# Minibinder variants against a putative spermidine/putrescine transport ATP-binding protein

The target is a putative spermidine/putrescine transport system ATP-binding protein from Hyphomicrobiales, possibly a single domain of it: MNASQDKAVQVDSVCRRYGDVMAVDDVSFEVGHGEFVSLLGPSGCGKTTTLRMIAGFIMASDGTIRVNGRDVTYLPPEKREVGFVFQNYALWPHMTVAENVAFGLKLRKRDRAFIARKIEESLGVTGLSGYEDRLPRQLSGGQQQRVALARALAL

The starting design is an 87-residue minibinder: QKLRLERITPGEEIRELVKALRKARKKGDPELVEEILAAIQEEFAKQLGGKKVQLVYARVDDDDDDDDDDDALRSGTVVHIVVDEDD

Computed backbone of the complex, before any changes:
């Protein structure tokens, strides 16, 4: 009883598959309340994917995730009682919101009409309609996080 | 070869920011909360040699009215940090 209630995050036998690729393979760990931890391992071992599964941006293919003793494995991110802080440096400070969102699409050579629709859709979903011409320094930290989310969603 | 955890001892600036985070959450000031979280992330990046850092934290019920600032790390907010992959 006390050990279960003393854990902030419990990851139990969690896997994530993308087709035939096992991006995260049978990962288990616990993090106590008040602990600060770093995930370590070689490149490609699943550090970022594991964080995204804890936060609910990616669903685990197998296993369970608990936060404060509650099974959150299939809950959407807003119901998990966790927060994910995107790095501010993920935004290019010299590019507008629209340019940040479009960057990966332009790199992938999507046509202009497609890019315009994706910008409008992803900014709408993240509550940033009307901010297309702002620079990152003109945004709050939370708005910057939503731009980074919009950029990821547009792909 | 395998994903591992290592416990981090936060420096003094991070501990002060966590105390400020707790107070901002009690006040219900979400913009201040977001600014403090960004500052914590930036400070961890500095502590870790400029590496990219993604921060995930678990929120807990903060019913403890204890005034001991040294216990802020244990009393209501769980802060977790992940070092981004080097690639």
């Amino acid at each position: 009883m006390n050990a279960s209630q003393d854990k902030a995050v419990q990851v139990d036998s969690v896997c994530r598959r993308y087709g035939d690729v096992m991006a995260v393979d049978d990962v288990s760990f616990e993090v106590g309340h008040g602990e600060f931890v770093s995930l370590l391992g070689p490149s490609g071992c699943g550090k970022t994917t594991t964080l995204r599964m804890i936060a609910g941006f990616i669903m685990a293919s197998d296993g369970t995730i608990r936060v404060n003793g509650r099974d959150v494995t299939y809950l959407p991110p807003e119901k998990r009682e966790v927060g994910f802080v995107f790095q501010n440096y993920a935004l290019w400070p010299h590019m507008t919101v629209a340019e940040n969102v479009a960057f990966g699409l332009k790199l992938r050579k999507r046509d202009r009409a497609f890019i315009a629709r994706k910008i409008e859709e992803s900014l709408g979903v993240t509550g940033l309609s009307g901010y297309e011409d702002r620079l990152p320094r003109q945004l709050s930290g939370g708005q910057q996080q939503r731009v980074a989310l919009a950029r990821a969603l547009a792909l | 070869q395998k994903l591992r955890l290592e416990r981090i001892t936060p420096g003094e600036e991070i501990r002060e920011l966590v105390k400020a985070l707790r107070k901002a959450r009690k006040k219900g000031d979400p913009e201040l909360v977001e600014e403090i979280l960004a500052a914590i992330q930036e400070e961890f990046a500095k502590q870790l040699g400029g590496k990219k850092v993604q921060l995930v934290y678990a929120r807990v019920d903060d019913d403890d009215d204890d005034d001991d600032d040294d216990d802020a790390l244990r009393s209501g907010t769980v802060v977790h940090i992940v070092v981004d992959e080097d690639d």

The site centres on two target strands, around F36–L40 and G83–V85. In the starting design, binder strand 1 pairs with the first through backbone hydrogen bonds and binder strand 2 with the second, while the binder's helices rest against target F36 and V85.

All structures and changes in binding described here are computed, not measured. Each variant is built on, and compared with, the best design so far, called the current lead.

## 1. Q1A/F44M

The predicted verdict on Q1A/F44M is an equivalent binder. Binder Q1 only grazes target P42 and C45, and alanine makes no lasting contact. In helix 2, methionine lies against target F36 as phenylalanine did, suggesting that an aromatic ring is optional here. Binder D86 gains a hydrogen bond to target S43. The starting design remains the current lead.

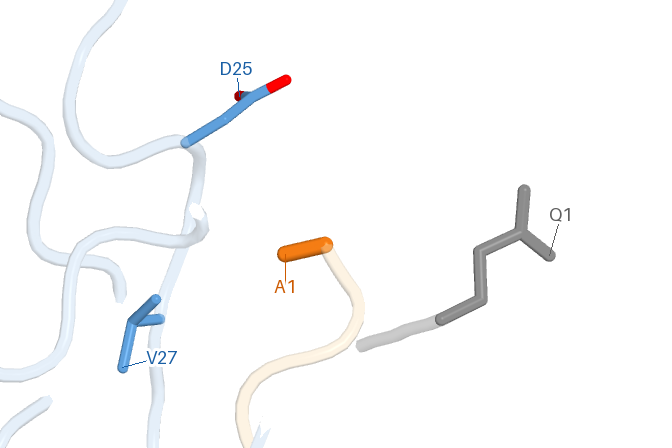
Q1A near target D25 and V27, with the old side chain in gray, the new one in orange and target residues in blue. Throughout, dashed lines are the polar contacts of just the one model drawn; the text goes by what most predictions agree on, which may be fewer bonds.

## 2. L5R/I8M/Q41E

With L5R/I8M/Q41E, the complex is predicted to form far less readily, and the model cannot place the binder reliably. In the current lead, binder L5 sits on target F29 and V37, binder I8 on target F36–S38, and binder Q41 on target V85 and Q87. Putting arginine's charge into the greasy patch under L5 is a plausible cause, though no replacement is tested alone. None is kept.

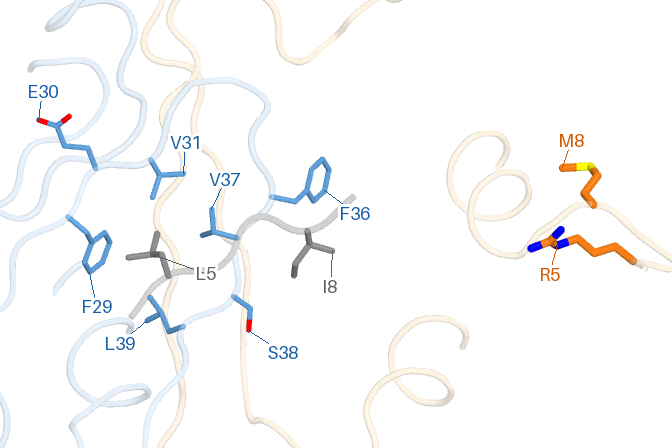
L5R and I8M laid onto the earlier pose, beside target F29–V31 and F36–L39.

## 3. R59E

Checked in silico, R59E looks like a wash. This binder loop residue hydrogen-bonds to target N68 and E81 through its backbone and also leans on E81. Glutamate preserves all of this, probably because backbone bonds depend little on side-chain charge. The current lead stays.

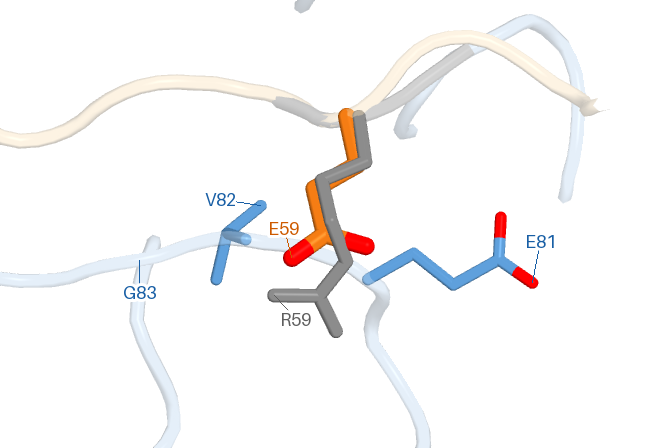
R59E beside target E81, V82 and G83.

## 4. L73G/V79I/D87E

The interaction made by L73G/V79I/D87E is expected to match the current lead's in strength. Glycine at binder loop position 73 loses the backbone bond to target G34, while isoleucine in strand 3 covers target F36 as valine did. Binder D87 merely brushed target S43, whereas the longer glutamate hydrogen-bonds to target T48. Loss and gain may cancel, and the variant is set aside.

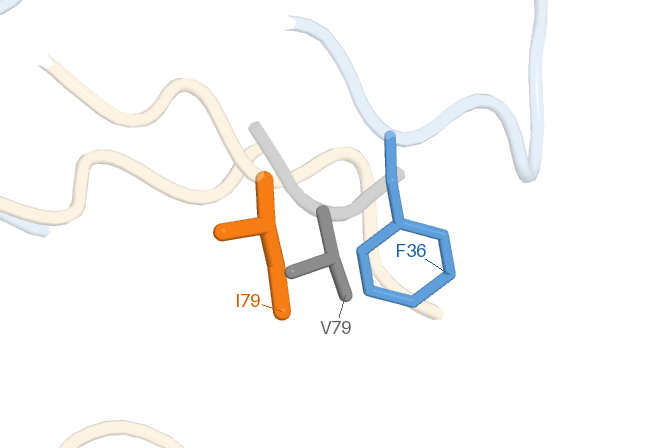
V79I beside target F36.

## 5. I14V

I14V comes out as an equivalent binder in the prediction. This helix 1 residue touches target F36 both before and after, so isoleucine's extra carbon seems to add little. The current lead is unchanged.

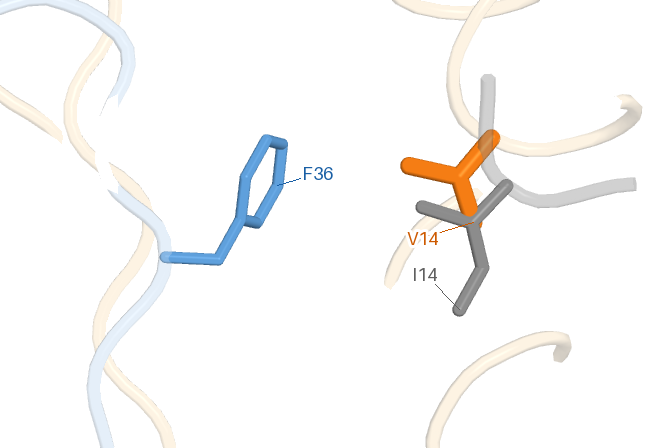
I14V beside target F36.

## 6. V56M

After V56M, the modelled complex forms about as readily as before. In binder strand 2, valine rests on target L51 and F84, and the longer methionine also reaches target I54. This hydrophobic patch apparently has room for either, without rewarding the extra reach. V56 is retained.

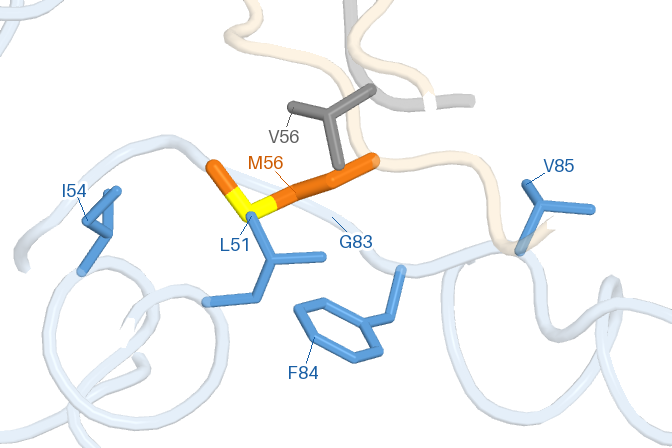
V56M among target L51, I54 and G83–V85.

## 7. L55M/H80V

In silico, L55M/H80V looks like an upgrade. Methionine in binder strand 2 keeps leucine's backbone bond and packing with target V85. In strand 3, histidine only skimmed target V31 and V37, whereas valine settles on target F36, and binder V79 moves from target F36 to V31.

Valine is nonpolar and favors strands, so it may suit this surface better than histidine, although the two replacements are not separated. This variant becomes the current lead.

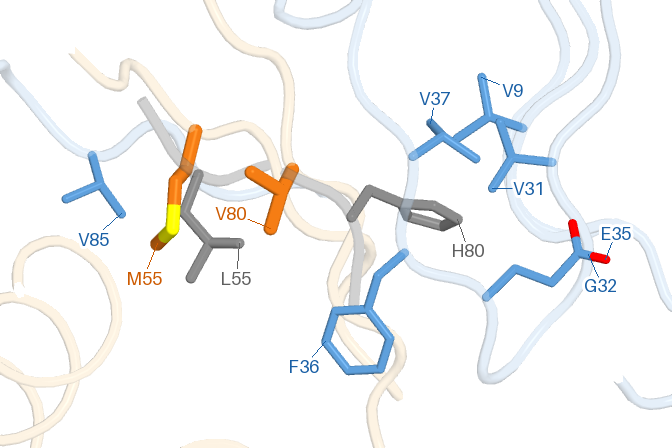
H80V and L55M, with target V9, V31, G32, E35–V37 and V85.

## 8. E31V

E31V is predicted to keep the strength of the current lead. The glutamate in binder helix 2 has no stable contact, while valine lies against target R108. That contact is outside the paired strands and seems to count for little. It is not carried forward.

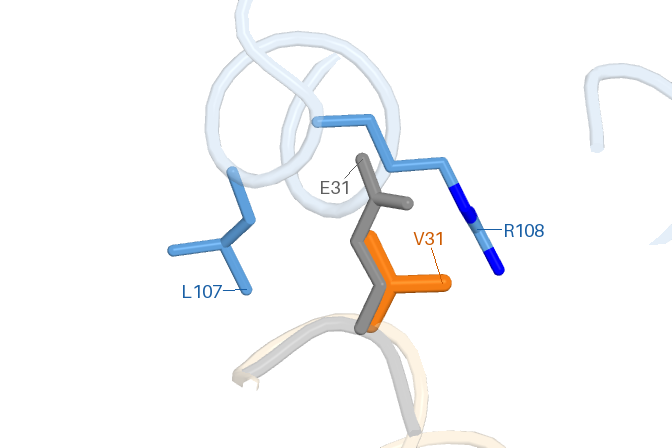
E31V near target L107 and R108.

## 9. Q1F/K2M/A58H

The computed verdict on Q1F/K2M/A58H is an equivalent binder. Binder position 1 trades a glancing touch on target P42 and C45 for one on V27, and binder M2 rests on target P42, which lysine only brushed. Histidine in strand 2 comes near more of the target than alanine, including V67 and N68, but still loosely.

Binder K52 and Y57 gain packing on target Q87 and F84, respectively, while binder R59 loses its bond to target N68. The current lead stays.

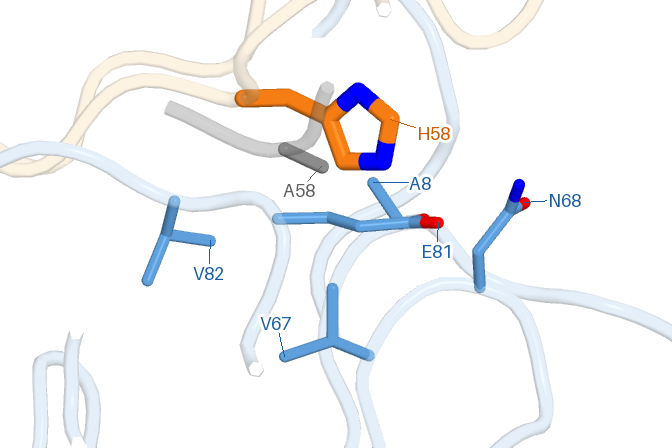
A58H near target A8, V67, N68, E81 and V82.

## 10. Y57S

With Y57S, the complex is expected to form just as readily. Serine gives up the tyrosine's packing on target G83 and V85 but keeps the backbone bond to G83. Strand pairing therefore seems to matter more than the ring at this strand 2 position. Y57 is retained.

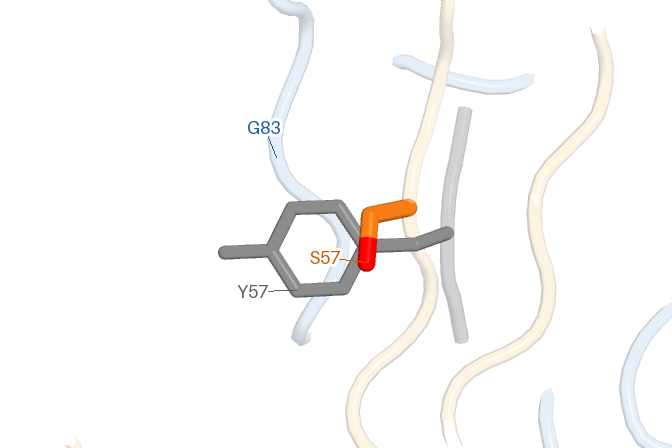
Y57S beside target G83.

## 11. L3P/E31D/E35K

Modelling L3P/E31D/E35K shows no real change in binding. Binder position 3 moves its packing from target K47 to V27 and C45, and binder K2 gains a salt bridge to target D26. In helix 2, position 31 stays free of the target, while position 35 goes from grazing target R108 to lying along target W92, M95 and F103. The contacts do not explain why these additions bring no benefit, and the current lead stands.

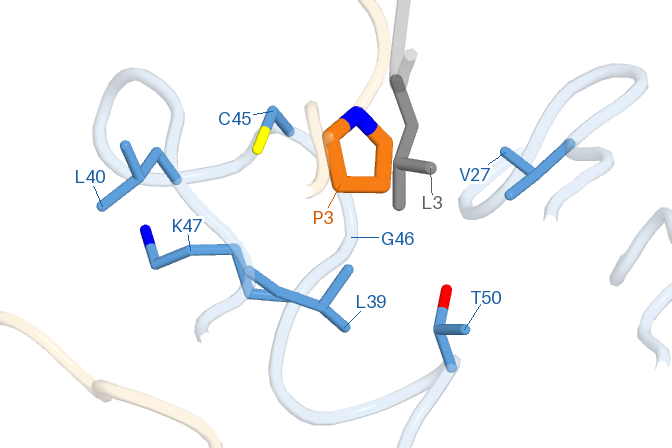
L3P near target V27, L39, L40, C45–K47 and T50.

## 12. R4A/R59L

The predicted interaction of R4A/R59L is about as strong as the current lead's. Alanine in binder strand 1 loses arginine's packing on target L40 but holds the backbone bond to it. Leucine at binder position 59 loses the bonds to target N68 and E81 and only grazes E81. Neither arginine appears essential, but the replacements are not adopted.

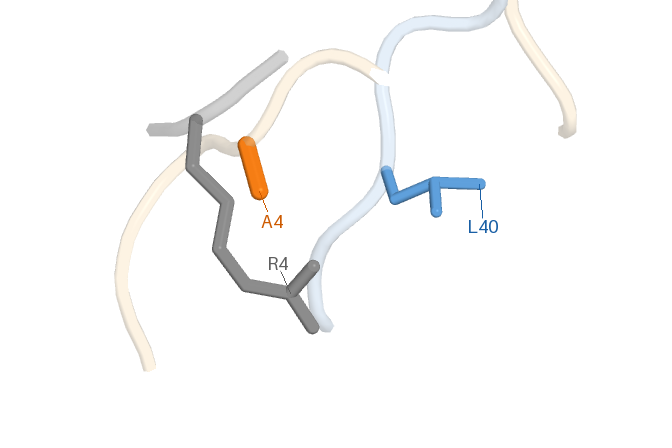
R4A beside target L40.

## 13. I81A

The predicted verdict on I81A is an improved binder. Isoleucine in binder strand 3 presses on target L39 and L51, whereas alanine touches target K47. Binder T77 gains packing on target V31 and a hydrogen bond to the backbone of target G32. At target V85, binder Q54 gains a hydrogen bond while binder L37 and M55 lose their contacts.

This replacement acts alone, and the spread of changes suggests that removing bulk lets the binder seat itself better. It becomes the current lead.

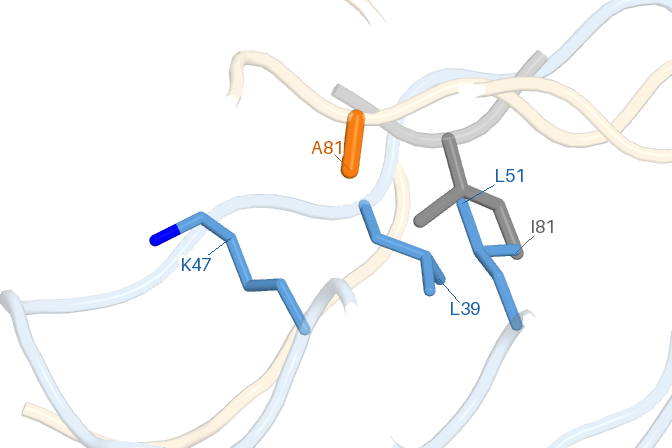
I81A near target L39, K47 and L51.

## 14. P10V/E43V

With P10V/E43V, the modelled complex forms less readily. Valine at binder loop position 10 still meets target F36, and position 43 in helix 2 loses only a faint touch on target L155. Binder Q54 loses contacts with target L51 and V85, and binder V80 leaves target S38, though both helices gain some packing.

The replaced residues' own contacts hardly explain the drop. Proline may hold the loop in a useful shape, but that is untested. Both replacements are dropped.

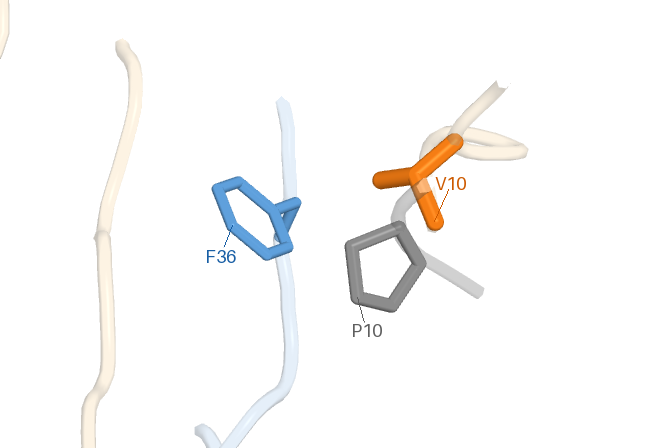
P10V beside target F36.

## 15. L3I/Q41A/E85D

Checked computationally, L3I/Q41A/E85D looks like a step up. Binder I3 keeps leucine's contacts with target V27 and L39 and exchanges F29 for K47. Alanine in helix 2 sits on target Q87 as well as V85, and binder D85 brushes target S43, where glutamate had no steady partner.

Binder V53 gains backbone bonding and packing with target Q87, while binder Q54 loses its bond to target V85 and binder A81 leaves target K47. A smaller residue at position 41 may let strand 2 close onto the target, but the credit belongs to the set. This variant is the new current lead.

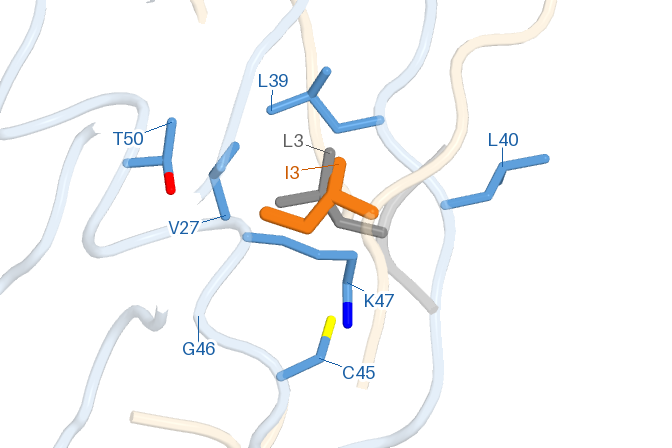
L3I near target V27, L39, L40, C45–K47 and T50.

## 16. E6Q/I8M/A58L

E6Q/I8M/A58L is predicted to lose strength against the current lead. Binder Q6 keeps the contacts with target S38 and L40, and binder M8 keeps those with target F36–S38. Leucine at binder position 58 packs against target A8, V9, V67 and V82, an area alanine hardly reached.

However, binder A41, K52 and Q54 lose contacts with target V85, Q87 and T48, respectively. Added bulk at one end of strand 2 may lift the other, although histidine at 58 was tolerated in an earlier lead. I8M also appeared in variant 2, but is never isolated. The current lead stays.

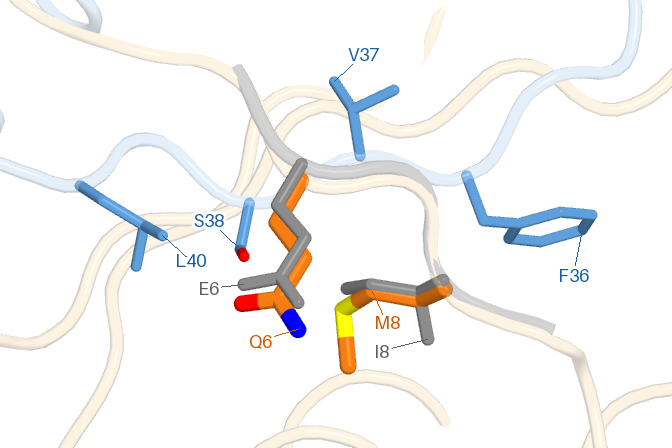
I8M and E6Q beside target F36–S38 and L40.

## 17. A72K/V79W/D84N

The computed verdict on A72K/V79W/D84N is a severely impaired binder, with a shifted pose. Binder position 72 stays clear of the target. In the current lead, binder V79 nestles against target V37, L39 and L51. Tryptophan instead lies on target F36 and pairs with the backbone of target E35 and V37, the role binder V78 held, suggesting that strand 3 slips to accommodate the ring.

Neutral asparagine at binder position 84 also loses the salt bridge to target K47, and binder A41, K52 and Q54 lose contacts. Either the bulk or the lost charge could be responsible. The variant is discarded.

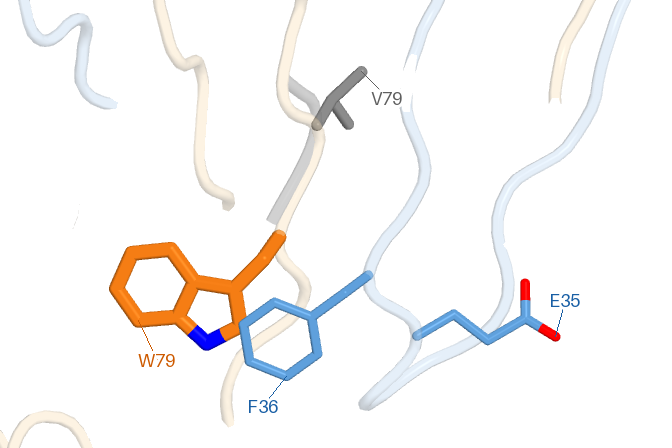
V79W beside target E35 and F36.

## Final design

The best design is variant 15, which carries L3I/Q41A/L55M/H80V/I81A/E85D. It is predicted to bind far better than the starting design, with a confidently modelled interface.

Final sequence: QKIRLERITPGEEIRELVKALRKARKKGDPELVEEILAAIAEEFAKQLGGKKVQMVYARVDDDDDDDDDDDALRSGTVVVAVVDDDD

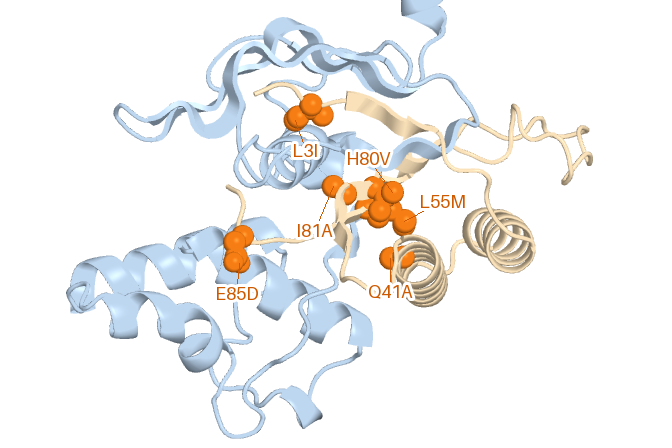
The final complex, with the target in pale blue, the binder in pale orange and side chains that differ from the start as orange spheres.

## What the target wants

The predictions favor a binder that pairs backbone to backbone with the target's strands. Binder R4, E6 and I8 pair with target L40, S38 and F36, binder V78 and V80 with target E35, V37 and L39, and binder V53, M55 and Y57 with target Q87, V85 and G83. Small side chains are tolerated at binder positions 4 and 57, where the backbone appears to do the work.

Nonpolar side chains of modest size suit the core. Binder I3, L5, V56 and V79 cover the patch formed by target V27, F29, V37, L39, L51 and F84, while binder I8, P10, V18, F44 and V78 surround target F36. Alanine at binder position 81 is the only replacement predicted to help on its own. Valine at 80 and alanine at 41 belong to favorable combinations.

Polar residues finish the edges. Binder D84 and D86 form salt bridges with target K47, binder R7 with target E35, and binder E34 with target R146, while binder Q54 hydrogen-bonds to target T48 and R52.

The predictions argue against charge at binder position 5, a large ring at 79, neutralizing D84, and replacing I8 or P10, though each warning comes from combined replacements. Extra side-chain contacts, as with V56M and E31V, are not enough by themselves to improve predicted binding.